Student: How does an antibody grip both a greasy sheet surface and a flexible, charged tail? That is the problem posed by NEDD8, a ubiquitin-like protein.

Target: ILVYLKTTLTGKEIEIDIEPTDKVERIKERVEEKEGIPPQQQRLIYSGKQMNDEKTAADYKILGGSVLHLVLALRGGDGLRQ

Starting design: VH: QVQLQESGPGLVKPSETLSLTCTVSGGSISSDIYSWGWIRQPPGKGLEWIGSIYYFGYAYYNPSLKSRVTISVDTSKNQFSLKMNSMTAADTAVYYCARLRIYLDPRTGRNKGYYFDYWGQGTLVTVSS VL: QSALTQPPSVSGAPGQRVAISCTGSSANLGRGNAVHWYQQLPRTAPKLLIYGNSNRPSGVPDRFSGSQSGTSASLVITGLQPEDEADYFCQSADNITDALVFGTGTKVTVL

This is the structural model for those sequences.
């Protein structure tokens, strides 16, 4: 299914193809492939709530056409640690 | 040009809840790249970040205040708000709202933290019986 | 106490150079978090002066400059003017407490 990710870095919107059974950590890996942002820096937001890496897209009731927001960790640095 | 203006009561009784609103003009609060925050400054003292929020409802909070602070956004009014419970004399301060932007290293694209690019003029909140 | 530390005050005559240090730790500046600086004129709100260690927003004179190395940062004012008399705060992020943190503040006095 296609979902849309809005980033808070540039305001860019990107399409991500996911399966309902995909864990959030897998979705973060696809974001890394497209945008180069390490998963440890990513916070994925749906319906105002931060998504847990161990849950699936289906657990959050994400459907085709859903919009996710990407925010970065409040802390910066080299992007390798949380 | 974006402008921010705090509004709310200047006097709060001990143990009661502070409610402040920041009105954004000259731009939309519904921005993907900016977030909106609250900072306070006790008289004659330094600055303390309280928290910040994105228009889609995700908020960061200072862990030292998180148990008694709620920040919310009303996009239809182009406003965001602060509630702080259980006010004491130690909470007497000037309260500022501000706009935040993430700084990305222009060479590497790495996240290097947030800064406050526009500030409201501030509103004094006194906690007294 | 895990705030960024600044000298309480510095002073200089008009035309002179003053420097304001901002001393952090491995939890903040030592993790490569940038430092930002704010000027607060008497009885006014803070104003962004320097962001991303060394960048000046539009309207900030080039006599203000910033730098960062290791766990420390510095704001330098050259050609000190009477209107530069203000409080100056550094700010960064702290990776241990997961918070935005301000320095203790420095009052610049123009003699």

Tutor: Numbering each chain sequentially, VH aromatics cover target I45, H69 and V71, while CDR-H3 and VL meet the tail from L72 to G77. The structures are predictions, and each binding verdict is computed from them rather than measured.

Student: Does VH F56->Y + Y58->S + L104->I improve binding, or is it a liability?

Tutor: It's a predicted liability. In the reference, our best design so far, F56 covers target T8, I45, H69 and V71, Y58 hydrogen-bonds to target R43 and Q50, and L104 touches target L9. The variant has no reliable pose, and blame can't be apportioned.

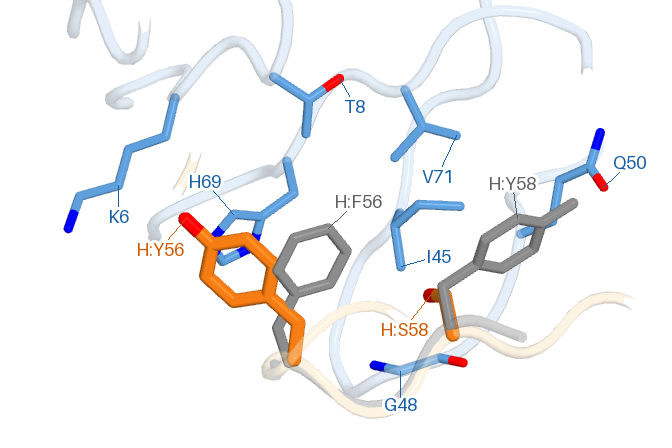
VH F56->Y + Y58->S overlaid on the earlier pose near target I45, H69 and V71, with old side chains gray, new orange and target blue. In every panel, a dashed line is a polar contact in that particular model; some don't hold up in repeat predictions, and the text doesn't count them.

Student: Rate VL L29->I: helps, hurts, or neutral?

Tutor: Neutral, as modelled. Neither isomer makes lasting contact with the target.

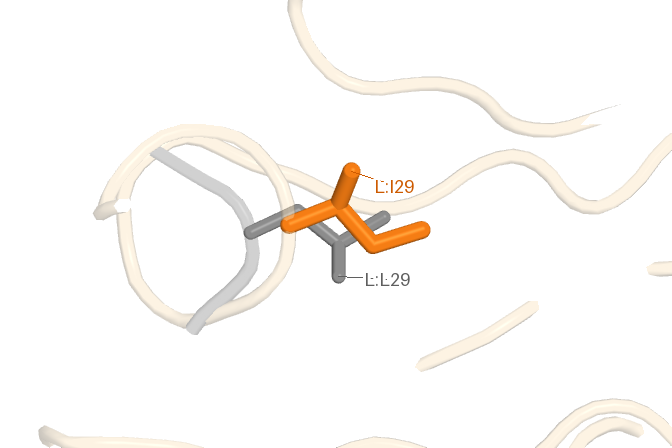
VL L29->I, with no target residue close enough to draw.

Student: Does VH F56->W + N111->S gain or lose affinity?

Tutor: It loses predicted affinity. The bulkier W56 misses target I45 and V71. The shorter S111 drops asparagine's hydrogen bonds to target Q41 and the A73 and R75 backbone. Either loss could matter.

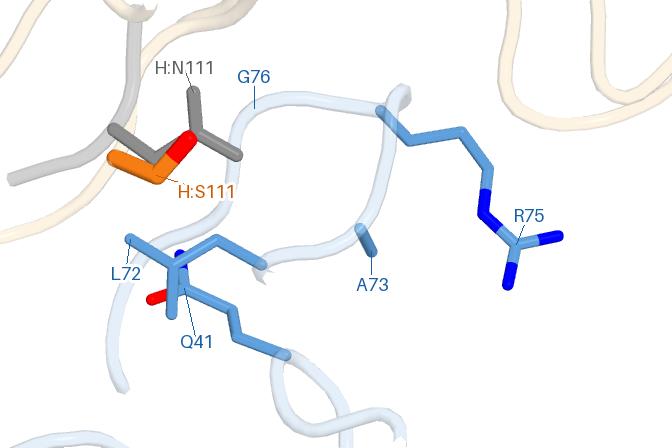
VH N111->S beside target Q41, L72, A73 and R75.

Student: Evaluate VL N95->S + A99->S.

Tutor: It probably outperforms the reference, and both edits carry forward. The contacts don't explain why: CDR-L3 position 95 gives up its hydrogen bond and packing with target R75, while 99 only grazes target L74 either way.

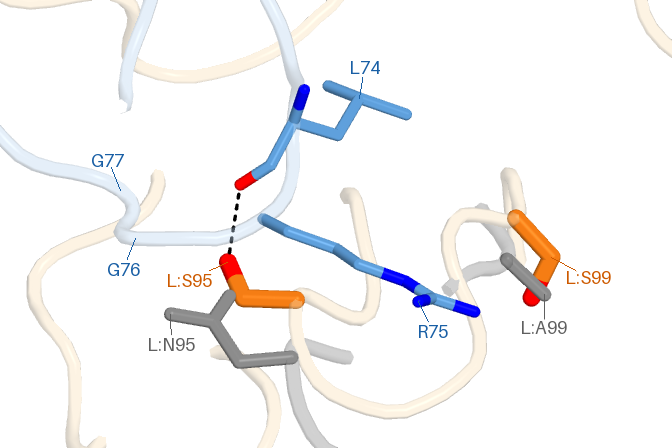
VL N95->S + A99->S beside target L74 to G77.

Student: Consider VH R110->E + Y114->F. Does it raise, lower, or preserve binding?

Tutor: Preserves it, computationally, in a shifted pose. R110 only brushes the tail, whereas E110 forms a salt bridge with target R75 and a hydrogen bond with Q41. Position 114 loses target L74, perhaps offsetting that. The reference stays.

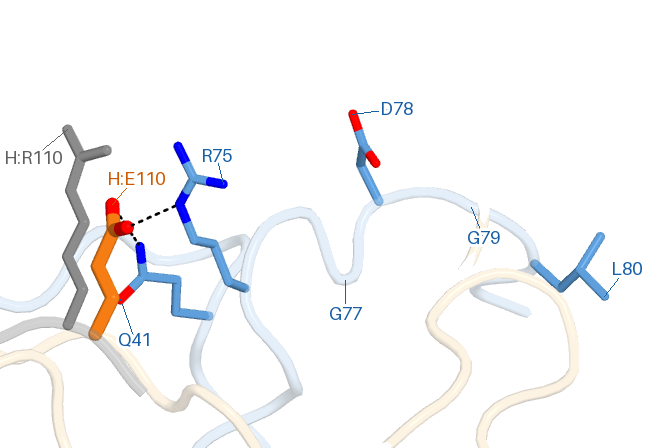
VH R110->E near target Q41 and R75.

Student: Is VH D32->S + N111->I + VL R31->I an improvement or a liability?

Tutor: Neither; it's predicted neutral, so the reference stays. S32 loosens contact with target G11. I111 keeps target L72 but loses the hydrogen bond to A73's backbone, and VL I31 merely skims R75.

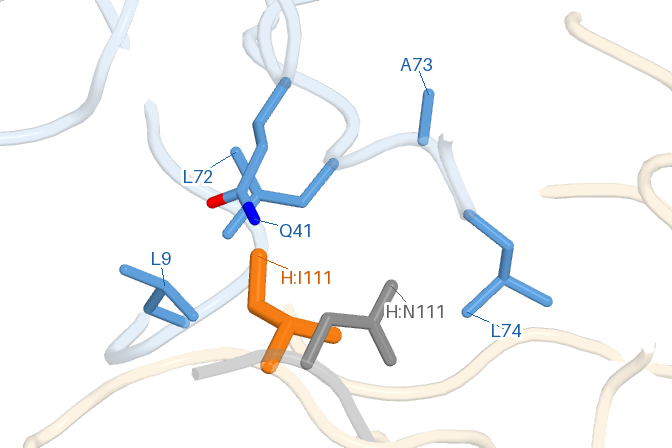
VH N111->I near target L72, A73 and L74.

Student: How would you rate VH R110->T?

Tutor: It hurts, by prediction. The pose changes, moving this CDR-H3 position from the tail to target H69. A residue with little contact can apparently still influence docking.

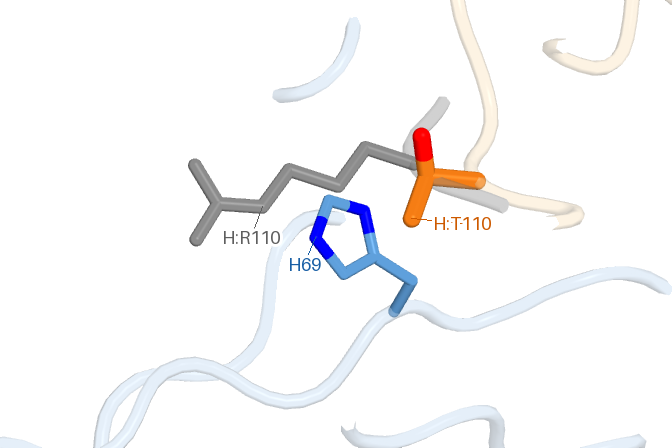
VH R110->T near target H69, with the old binder overlaid on the new pose.

Student: Does affinity rise or fall with VH D32->E + F56->I + L104->F?

Tutor: Predicted affinity falls sharply, and no dependable pose emerges. The original residues touch target G11, the I45 patch and L9, respectively. Losing F56's flat ring is one plausible cause, but it isn't isolated.

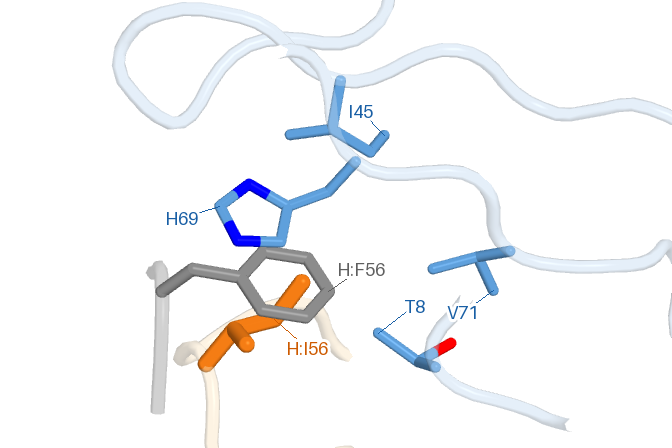
VH F56->I with target T8, I45, H69 and V71.

Student: How does VH R110->Y compare with the reference?

Tutor: It probably underperforms. The pose shifts, and tyrosine finds no stable partner where arginine brushed the tail. Since glutamate is tolerated alongside Y114->F and threonine isn't alone, this position may prefer a flexible, charged side chain.

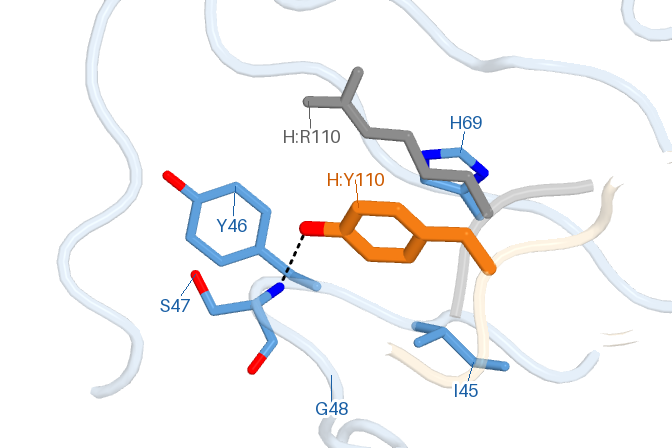
VH R110->Y near target I45 to G48 and H69, with the old binder overlaid on the new pose.

Student: Does VH K112->V raise, lower, or preserve binding?

Tutor: Raises it, in the model, making this the reference. Lysine has no steady contact, whereas valine packs against target R75. The pose shifts: VH D105 forms a salt bridge with R75 and VH R110 meets Q41 and R75, though VH Y114 leaves L74. Removing a positive charge plausibly lets the target's arginine settle in.

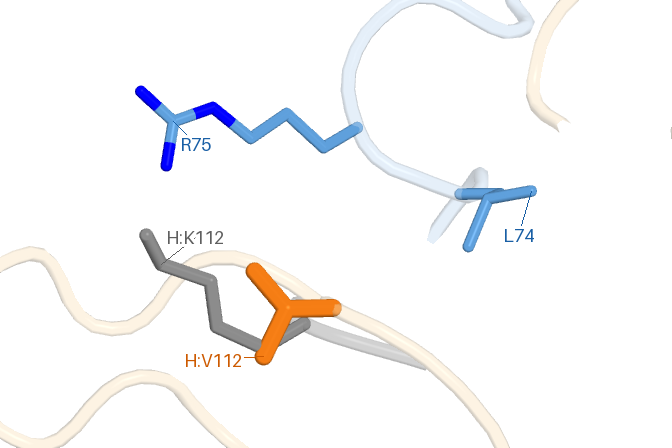
VH K112->V beside target L74 and R75.

Student: Does VH I102->P improve binding, or is it a liability?

Tutor: It's a severe predicted liability. Isoleucine only grazes target T8, and proline L9, but VH Y55 loses target H69 and VH N111 loses its packing on A73. Proline's constrained backbone may distort CDR-H3.

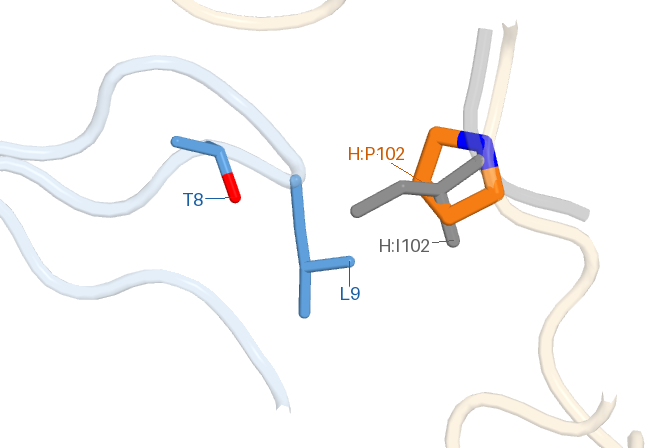
VH I102->P near target T8 and L9.

Student: Rate VH F56->Y + N111->L.

Tutor: It's expected to hurt. Y56 loses target T8 and V71, perhaps because its hydroxyl suits the greasy patch poorly. L111 keeps its tail packing but loses a hydrogen bond to L72's backbone, and VH D105 and V112 release R75. The edits can't be separated.

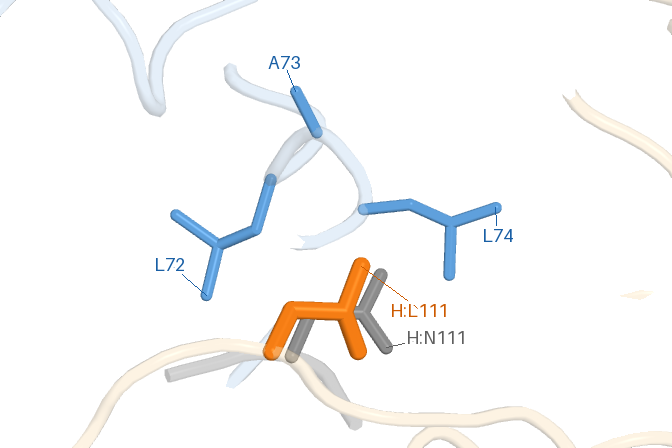
VH N111->L beside target L72, A73 and L74.

Student: Does VH L100->V + N111->M + VL R31->I gain or lose affinity?

Tutor: It gains predicted affinity and becomes the reference. M111 gives up the L72 hydrogen bond and A73 contact, but still lies against target L72 and L74, a good chemical match for methionine. VH I102 gains target L9. VH 100 stays off the target, and VL 31 keeps its backbone bond to R75. The credit belongs to the set.

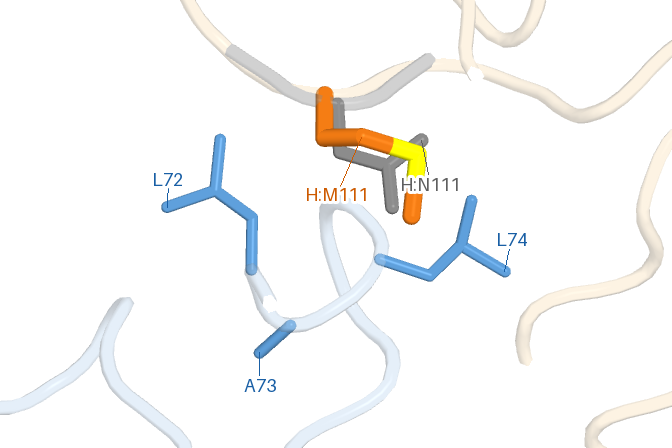
VH N111->M beside target L72, A73 and L74.

Student: Evaluate VH D32->G against the reference.

Tutor: It probably underperforms by a wide margin. Aspartate packs against target K6 and G11, while glycine hardly reaches T7 and T8. Hydrogen bonds from VH R101 to target L9 and VL I31 to R75 also vanish. Serine is tolerated in an earlier combination, so glycine's flexibility in CDR-H1 may matter more than the lost charge.

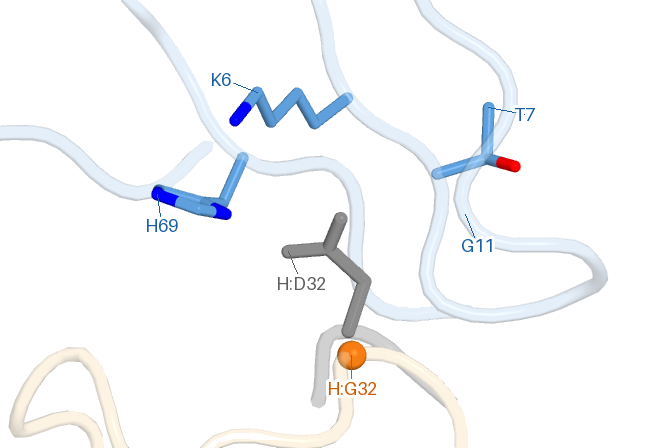
VH D32->G near target K6, T7 and G11.

Student: Consider VH Y54->F. What happens to binding?

Tutor: The prediction lowers it greatly. Both rings pack against target T8 and V71, yet VH M111 and V112 lose R75, and VL S95 loses G76. The hydroxyl may help organize the binder's loops, though local contacts don't show how.

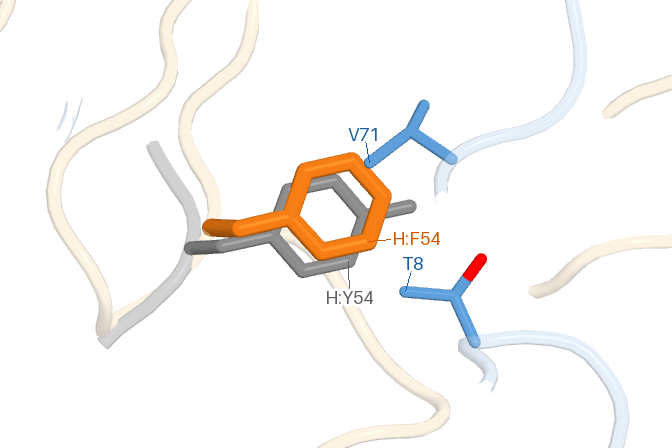
VH Y54->F beside target T8 and V71.

Student: Is VH Y54->F + M111->I an improvement or a liability?

Tutor: A major predicted liability. F54 still meets target T8 and V71. I111 adds target L9 but loses the backbone pairing with R75. Y54->F alone is already very costly, so isoleucine's own effect is unclear.

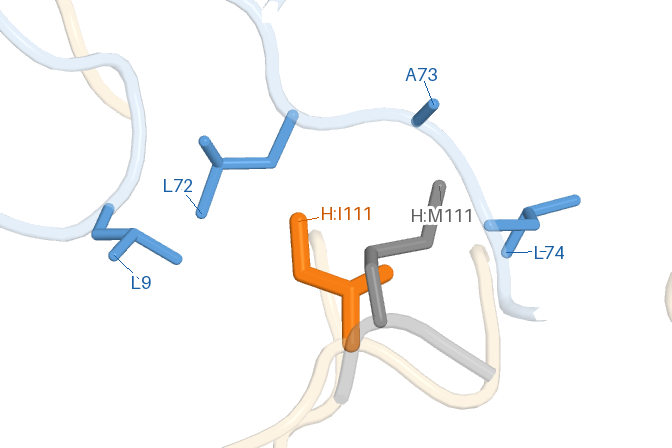
VH M111->I near target L9, L72 and L74.

Student: Which design comes out best overall?

Tutor: The one with VH L100->V + N111->M + K112->V and VL R31->I + N95->S + A99->S. Its predicted binding is far better than the start's, with a confidently modelled interface.

Final design: VH: QVQLQESGPGLVKPSETLSLTCTVSGGSISSDIYSWGWIRQPPGKGLEWIGSIYYFGYAYYNPSLKSRVTISVDTSKNQFSLKMNSMTAADTAVYYCARVRIYLDPRTGRMVGYYFDYWGQGTLVTVSS VL: QSALTQPPSVSGAPGQRVAISCTGSSANLGIGNAVHWYQQLPRTAPKLLIYGNSNRPSGVPDRFSGSQSGTSASLVITGLQPEDEADYFCQSADSITDSLVFGTGTKVTVL

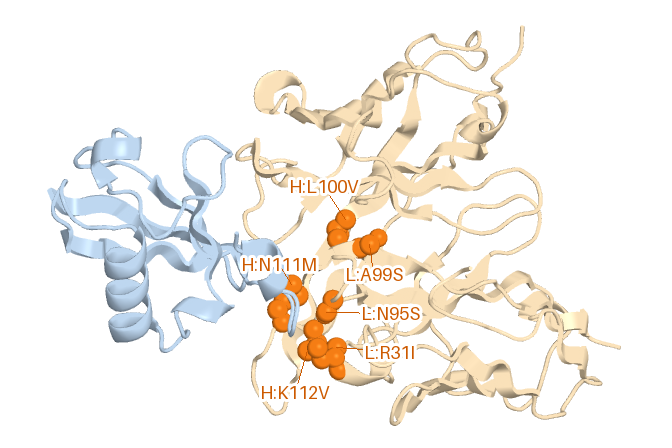
The final complex, with target pale blue, binder pale orange and changed side chains as orange spheres.

Student: What does this target want from a binder?

Tutor: The predictions favor CDR-H2 aromatics over the target's T8, I45, H69 and V71 patch: VH Y54 with its hydroxyl, F56, and Y58, which also hydrogen-bonds to target R43. Every variant replacing F56 fares worse, though always with other edits. Aliphatic VH I102 and L104 cover target L9, and VH D32 sits against K6 and G11.

Along the tail, they favor nonpolar packing combined with backbone hydrogen bonds: VH M111 against target L72 and L74, and small, uncharged VH V112 against R75, with VL I31 and S95 also bonding to that arginine. They disfavor VH glycine at 32, phenylalanine at 54, proline at 102, threonine or tyrosine at 110, and lysine at 112.